# Fitting a minibinder to a bacterial endonuclease

The site on this endonuclease from Gammaproteobacteria poses a mixed chemical problem. A helix and its neighbouring loops present nonpolar side chains, charged groups and exposed backbone close together. A binder has to cover the greasy parts without leaving polar groups cut off from water and short of partners.

Target sequence: MFIKDIDFQVSFSDFSEKHYKKRFQKKYTKEWAITEKAIIESLKRVYRLKDTDRLDCIKFCEPYGLFKFDFAVAGTQKSPKKSGNRIILFLDNEKENIDVLLIYHKDDLEKRRSETEAWKYLIKNNFPTIWKNIFNSHDNP

Starting minibinder, 65 residues: MTLEELKENYPAFVELYLEARKKYSESELFKILKGAFAQILGDESKEDIAEAYQLLKEAAEKQAQ

In silico complex, binder last:
């Protein structure tokens, strides 16, 4: 797994903004703007996060990577790891982009599924091109 | 860590401090910024987080004179 040692461009998908970011903004009306800025700054330098317990590689298929990232809301006094807050992100080494696909708390996902089953279902249905590039490519080692 | 090192390596800390200062009382400010700085630096960097906050606070107080 190789992540370029450069600043990545970070964006939020329309899906994540409409469905999950609104929930965080509603619950943390005062804190979310500061929290979001801190998340973006952390992900810009994603190469500093590799080999830490805050970034977990789900699957890597050069130039593409799918990762789970832990974050905490400012002012809640919980560590990113203990918060239950997660981001699923897509990394493109070639374009030097990170796209935040999902932003959720573990307790807010569909309860009939495990956390992993729930976010995979969301990615497959809402980001089919990313799903194909990561999970259905026969060129992936 | 020096203020110059902080500004060079973590310019977003200045932006976070100024933005938070507009929204939060002085008594709440460190609590909010501690979380935001930890997201960037990591939880294991608690001493560096407190130092970064103090450097920014002192710089802001000098500019207000």
């Amino acid at each position: 797994m190789f992540i370029k040692d450069i600043d990545f461009q970070v964006s939020f998908s329309d899906f994540s903004e409409k469905h999950y970011k609104k929930r965080f903004q509603k619950k943390y009306t005062k804190e979310w703007a500061i929290t979001e800025k801190a998340i973006i700054e952390s992900l810009k330098r994603v190469y500093r996060l590799k080999d830490t317990d805050r970034l977990d590689c789900i699957k890597f298929c050069e130039p593409y990577g799918l990762f789970k990232f832990d974050f905490a809301v400012a002012g809640t006094q919980k560590s990113p790891k203990k918060s239950g807050n997660r981001i699923i992100l897509f990394l493109d080494n070639e374009k030097e982009n990170i796209d935040v696909l999902l932003i959720y708390h573990k307790d807010d996902l569909e309860k009939r599924r495990s956390e992993t089953e729930a976010w995979k279902y969301l990615i497959k249905n809402n980001f089919p091109t990313i799903w194909k590039n990561i999970f259905n490519s026969h060129d992936n080692p | 860590m020096t203020l110059e090192e902080l500004k060079e390596n973590y310019p977003a800390f200045v932006e976070l401090y100024l933005e938070a200062r507009k929204k939060y009382s002085e008594s709440e400010l460190f609590k909010i910024l501690k979380g935001a700085f930890a997201q960037i630096l990591g939880d294991e960097s608690k001493e560096d987080i407190a130092e970064a906050y103090q450097l920014l606070k002192e710089a802001a107080e000098k500019q207000a004179q």

Every structure and outcome here comes from computational prediction, and real binding may differ. Each round makes one swap in the working design, the best binder so far.

## Round 1: Glutamine 39 to phenylalanine

Carrying glutamine 39 to phenylalanine, the binder is predicted to be greatly impaired in binding relative to the working design. Binder Gln39, in helix 3, rests against target Ala38 and Phe71 and hydrogen-bonds to the backbone of target Asp70 and Ala72. Its own backbone bonds to target Ser42 and Arg54.

With phenylalanine, no reliable complex emerges. The rigid ring may be too bulky for this closely surrounded position, so glutamine stays.

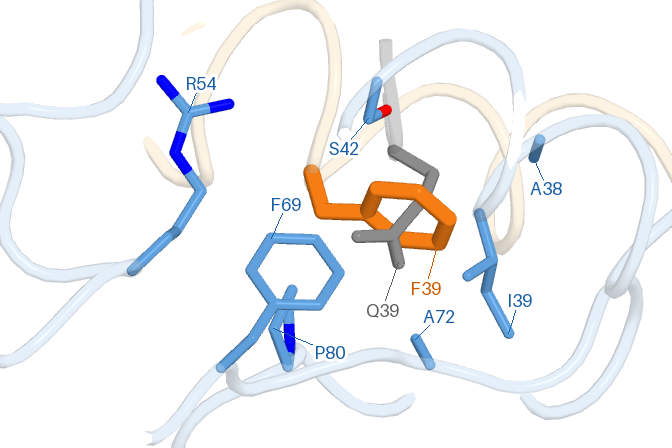
Glutamine 39 to phenylalanine, with the old side chain gray, the new one orange and target residues, including Ala38, Ser42, Arg54 and Ala72, blue. Each close-up shows one of several predicted models, with close polar atoms joined by dashes; the text follows the consensus of the predictions, so the two can differ.

## Round 2: Lysine 31 to leucine

The lysine 31 to leucine variant probably binds about as strongly, according to the prediction. In helix 3, binder Lys31 lies against target Gly75 and Gln77, while leucine keeps only the Gln77 contact. A sizeable hydrocarbon chain seems able to replace lysine without its charge. With nothing gained, the swap is set aside.

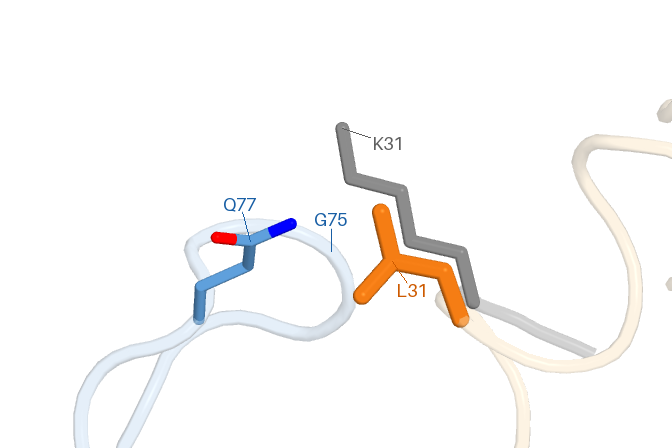
Lysine 31 to leucine, beside target Gly75 and Gln77.

## Round 3: Leucine 16 to aspartate

The leucine 16 to aspartate variant shows much poorer predicted binding. Binder Leu16, in helix 2, nestles against target Ile34 and Lys37, whereas the variant cannot be placed with confidence. Although a nearby lysine might seem to invite an acid, this spot probably needs nonpolar contact, and stripping water from a carboxylate is costly. Leucine stays.

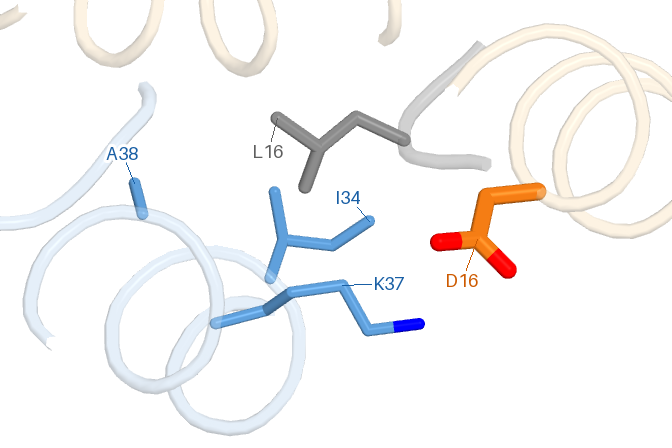
Leucine 16 to aspartate, laid onto the earlier design's pose, with target Ile34, Lys37 and Ala38.

## Round 4: Alanine 12 to leucine

The computed verdict on alanine 12 to leucine is sharply reduced binding. Binder Ala12, in helix 2, sits against target Glu41, and leucine leaves the docking uncertain. Alanine lets helices approach closely, so a larger side chain may wedge them apart. The swap is dropped.

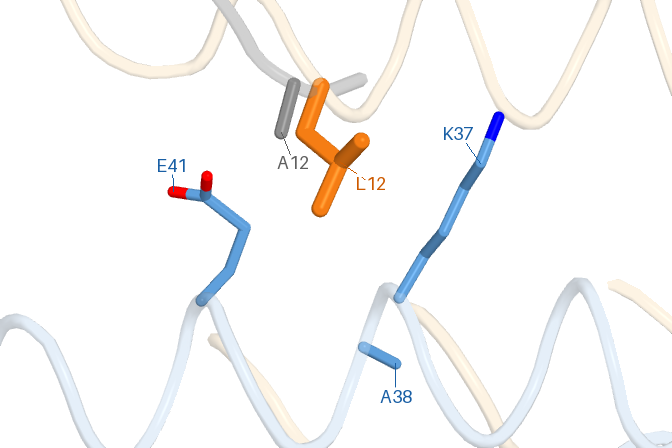
Alanine 12 to leucine, near target Lys37, Ala38 and Glu41.

## Round 5: Glycine 35 to threonine

With glycine 35 changed to threonine, the binder is predicted to bind better than the working design. Binder Gly35, in helix 3, has no consistent target contact. Threonine meets target Ala72 and Ala74 and hydrogen-bonds to the backbone of target Gly75 and Thr76.

Its methyl and hydroxyl groups plausibly suit a loop offering both small nonpolar surfaces and exposed peptide groups. Although binder Lys31 loses touch with target Gln77, Thr35 joins the working design.

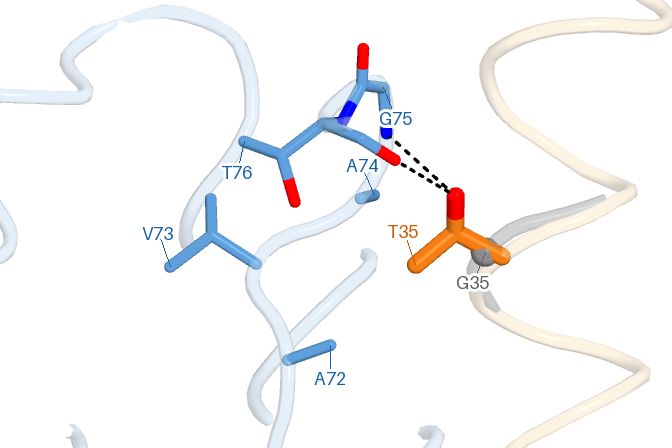
Glycine 35 to threonine, beside the target loop from Ala72 to Thr76.

## Round 6: Lysine 23 to arginine

The lysine 23 to arginine variant is expected to bind about as strongly. The backbone of binder Lys23, in helix 2, hydrogen-bonds to target Lys30, while arginine only grazes target Ala33. The lost bond apparently matters little, and lysine remains.

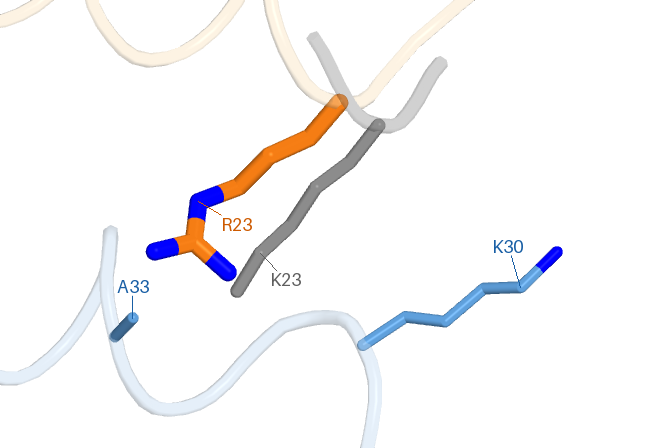
Lysine 23 to arginine, with target Lys30 and Ala33.

## Round 7: Glutamine 39 to glutamate

The glutamine 39 to glutamate variant shows far poorer modelled binding. Binder Gln39 still bonds to the backbone of target Asp70 and Ala72, but glutamate yields no trustworthy arrangement. The two side chains are nearly the same shape, which points to chemistry: glutamate lacks the amide's hydrogen-bond donor and would probably bury an unpaired charge. The swap is discarded.

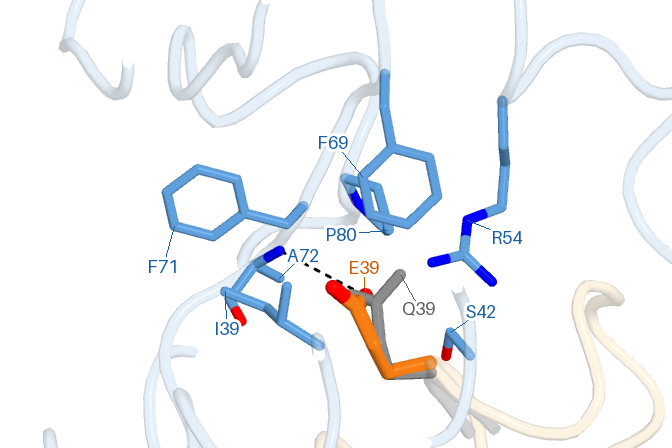
Glutamine 39 to glutamate, among target Ile39, Ser42, Arg54, Phe71 and Ala72.

## Round 8: Tyrosine 24 to glutamine

The predicted verdict on tyrosine 24 to glutamine is greatly reduced binding. From a binder loop, Tyr24 leans on target Lys30 and hydrogen-bonds to its backbone. Glutamine can also form hydrogen bonds, yet the variant finds no convincing placement. This suggests that the broad ring surface matters, and tyrosine stays.

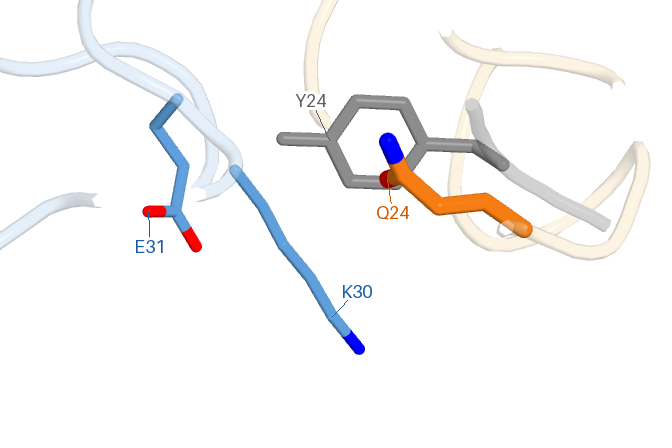
Tyrosine 24 to glutamine, next to target Lys30 and Glu31.

## Round 9: Lysine 31 to alanine

Carrying lysine 31 to alanine, the binder has weaker predicted binding than the working design. Binder Lys31 rests on target Gly75, which alanine hardly reaches, and binder Gln39 also loses its bond to the backbone of target Asp70. Given that leucine is tolerated in round 2, reach seems more important here than charge. Lysine is retained.

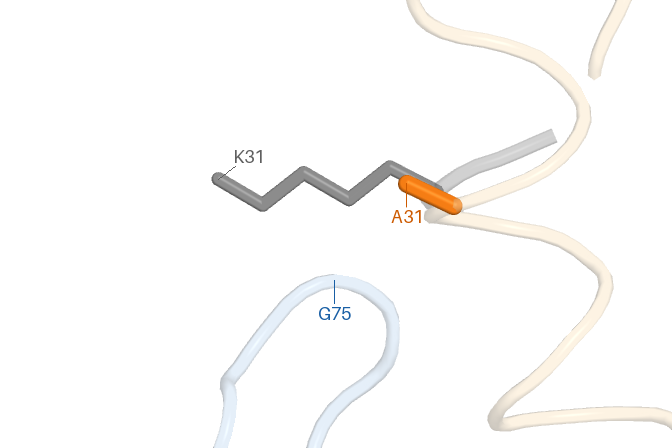
Lysine 31 to alanine, beside target Gly75.

## Round 10: Alanine 36 to leucine

The alanine 36 to leucine variant is predicted to bind far less strongly. Binder Ala36, in helix 3, only brushes target Ile34 and Ala38, and with leucine the complex is no longer well defined. Light contact need not mean spare room: the gap may fit little more than a methyl group. Alanine stays.

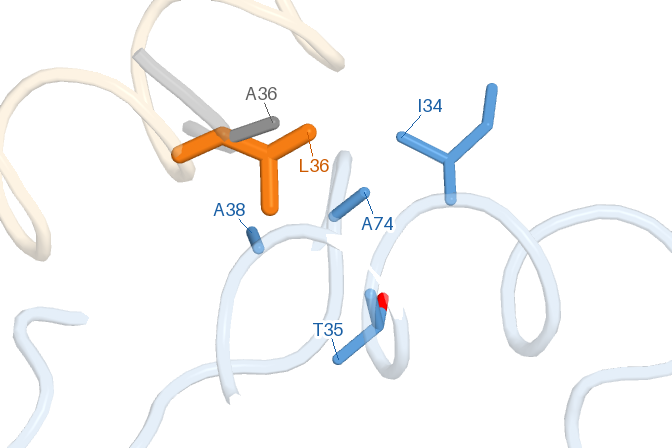
Alanine 36 to leucine, with target Ile34, Thr35, Ala38 and Ala74.

## Round 11: Glutamate 28 to tyrosine

The glutamate 28 to tyrosine variant shows much poorer computed binding. Binder Glu28, in helix 3, makes only glancing contact with target Lys30, and the variant has no dependable binding geometry. So slight a contact does not explain the loss, though added bulk or lost charge attraction could contribute. Glutamate is kept.

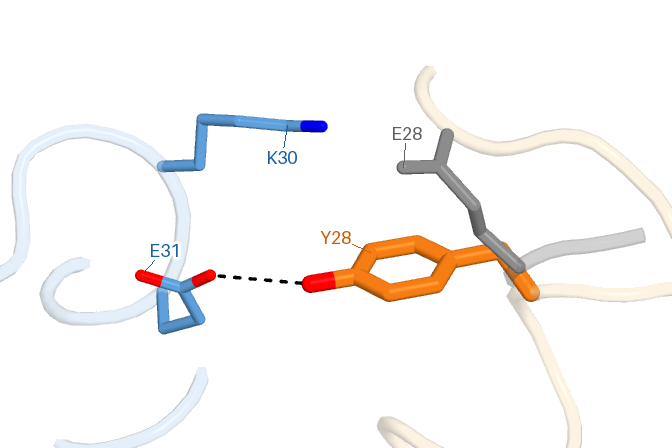
Glutamate 28 to tyrosine, near target Lys30 and Glu31.

## Round 12: Glutamine 39 to isoleucine

The modelled verdict on glutamine 39 to isoleucine is improved binding. The binder gives up contact with target Phe71 and its bonds to the backbone of target Asp70 and Ala72. Isoleucine keeps the contact with target Ala38 and adds one with the target's own Ile39. Its backbone bonds to target Ser42 and regains the starting design's bond to target Arg54.

A compact, branched hydrocarbon apparently fits where a ring or a charge does not. Hydrogen bonds partly just replace bonds to water, so good nonpolar packing can outweigh them. The swap is carried forward.

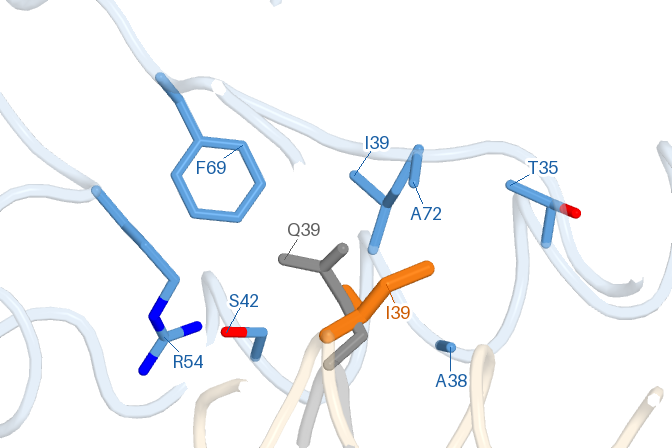
Glutamine 39 to isoleucine, among target Ala38, Ile39, Ser42 and Arg54.

## Round 13: Tyrosine 24 to phenylalanine

With tyrosine 24 changed to phenylalanine, the binder improves on the working design in predicted binding. Removing the hydroxyl ends the bond to the backbone of target Lys30, but the ring now lies against both target Lys30 and Glu31. Together with round 8, this suggests that the ring is the useful part of tyrosine here. Phe24 enters the working design.

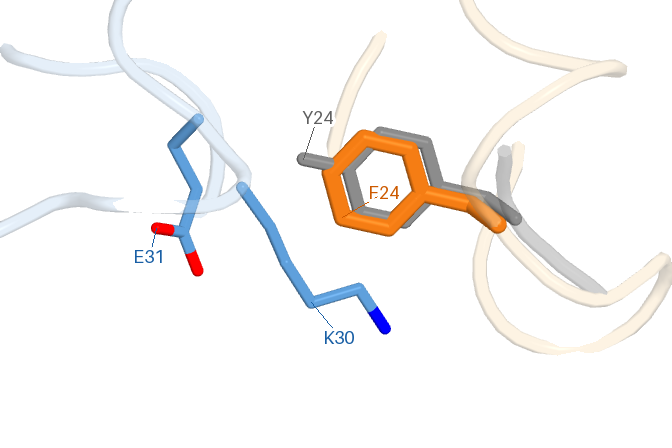
Tyrosine 24 to phenylalanine, next to target Lys30 and Glu31.

## Round 14: Alanine 38 to serine

The alanine 38 to serine variant is expected to bind about as strongly. At this position in binder helix 3, either residue merely skims target Arg54, so the hydroxyl seems to add little. Binder Glu19 loses its salt bridge to target Lys37 without a clear penalty. Alanine remains.

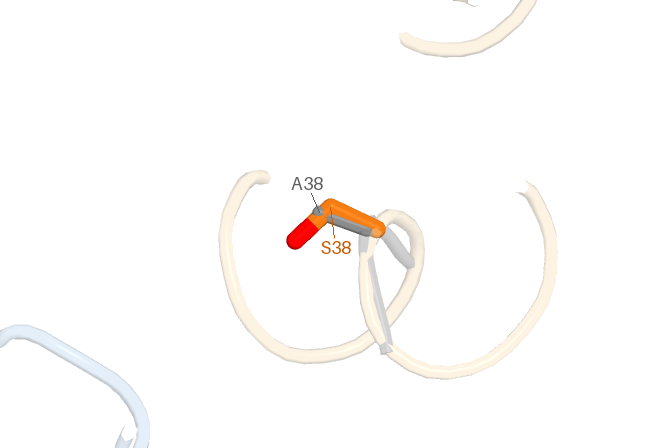
Alanine 38 to serine, with no target residue close enough to draw.

## Round 15: Glutamine 63 to glutamate

The glutamine 63 to glutamate variant shows poorer predicted binding. Neither residue, in binder helix 4, makes lasting contact with the target. Elsewhere, binder Tyr10 loses its hydrogen bond to target Arg48, and binder Leu16 and Ile40 part from target Ala38 and Ser42, respectively. Binder Thr35 gains a bond to the backbone of target Gly75.

The effect appears indirect, and the contacts do not reveal how it spreads. The swap is dropped.

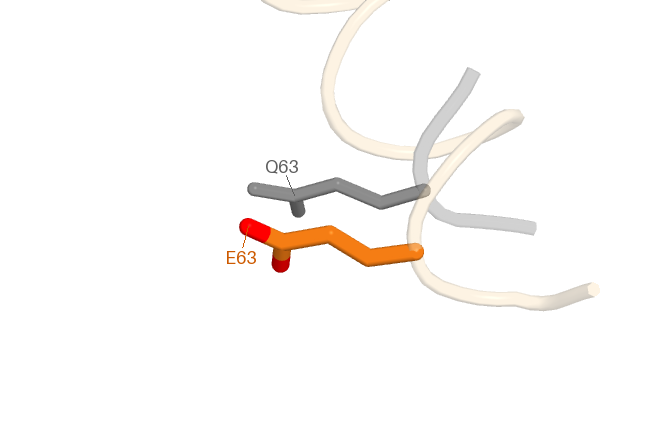
Glutamine 63 to glutamate, with no target residue near enough to show.

## Round 16: Isoleucine 32 to tyrosine

The computed verdict on isoleucine 32 to tyrosine is reduced binding. Binder Ile32, in helix 3, touches target Ala74, and tyrosine also reaches target Glu31 and Gly75. However, binder Glu19 trades its salt bridge with target Lys37 for contact with target Ile34, and binder Ile40 loses target Ser42. The larger ring may gain local contact at the expense of the overall fit. Isoleucine stays.

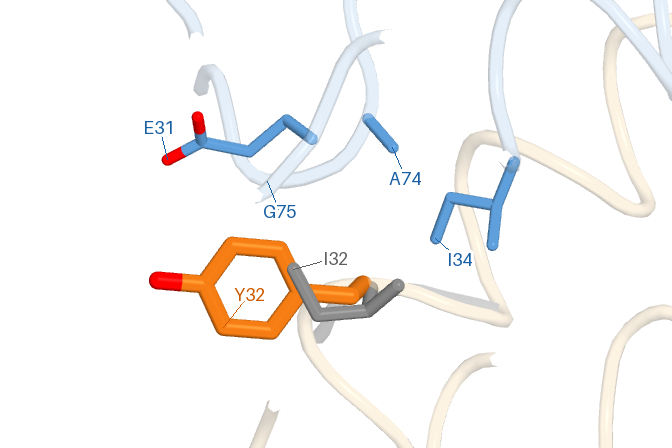
Isoleucine 32 to tyrosine, with target Glu31, Ile34, Ala74 and Gly75.

## The resulting design

The best design combines glycine 35 to threonine, glutamine 39 to isoleucine and tyrosine 24 to phenylalanine. Its predicted binding is far better than the starting design's, and its interface is modelled with confidence.

Final sequence: MTLEELKENYPAFVELYLEARKKFSESELFKILKTAFAIILGDESKEDIAEAYQLLKEAAEKQAQ

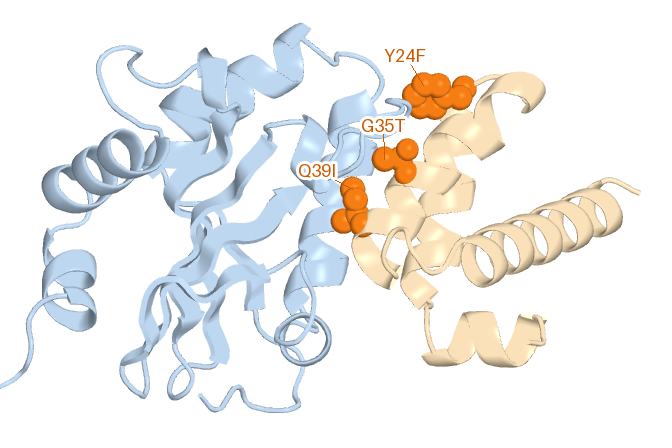
The whole final complex, with the target pale blue, the binder pale orange and the side chains that differ from the start as orange spheres.

## What this target wants from a binder

The predictions favor closely fitted, mostly nonpolar contacts from binder helices 2 and 3. In helix 3, that means branched hydrocarbons at Ile39 and Ile40 against the target helix around Ala38. Facing the target loop from Ala72 to Thr76, they favor the binder's small hydrogen-bonding Thr35, compact Ile32 and a side chain with some reach at position 31.

Elsewhere on the binder, they favor nonpolar Leu16 and an aromatic ring at position 24, preferably without the hydroxyl. Polar contacts complete the modelled interface, though no swap tests them directly. Binder Glu15 and Glu19 pair with target Lys37, binder Tyr10 bonds to target Arg48, and the backbone of binder Asn9 bonds to target Arg45.

The predictions argue against bulk in place of binder Ala12 or Ala36, acids at positions 16 or 39, and aromatic rings at 28, 32 or 39. Even an added charge away from the interface, as at binder position 63, can weaken predicted binding.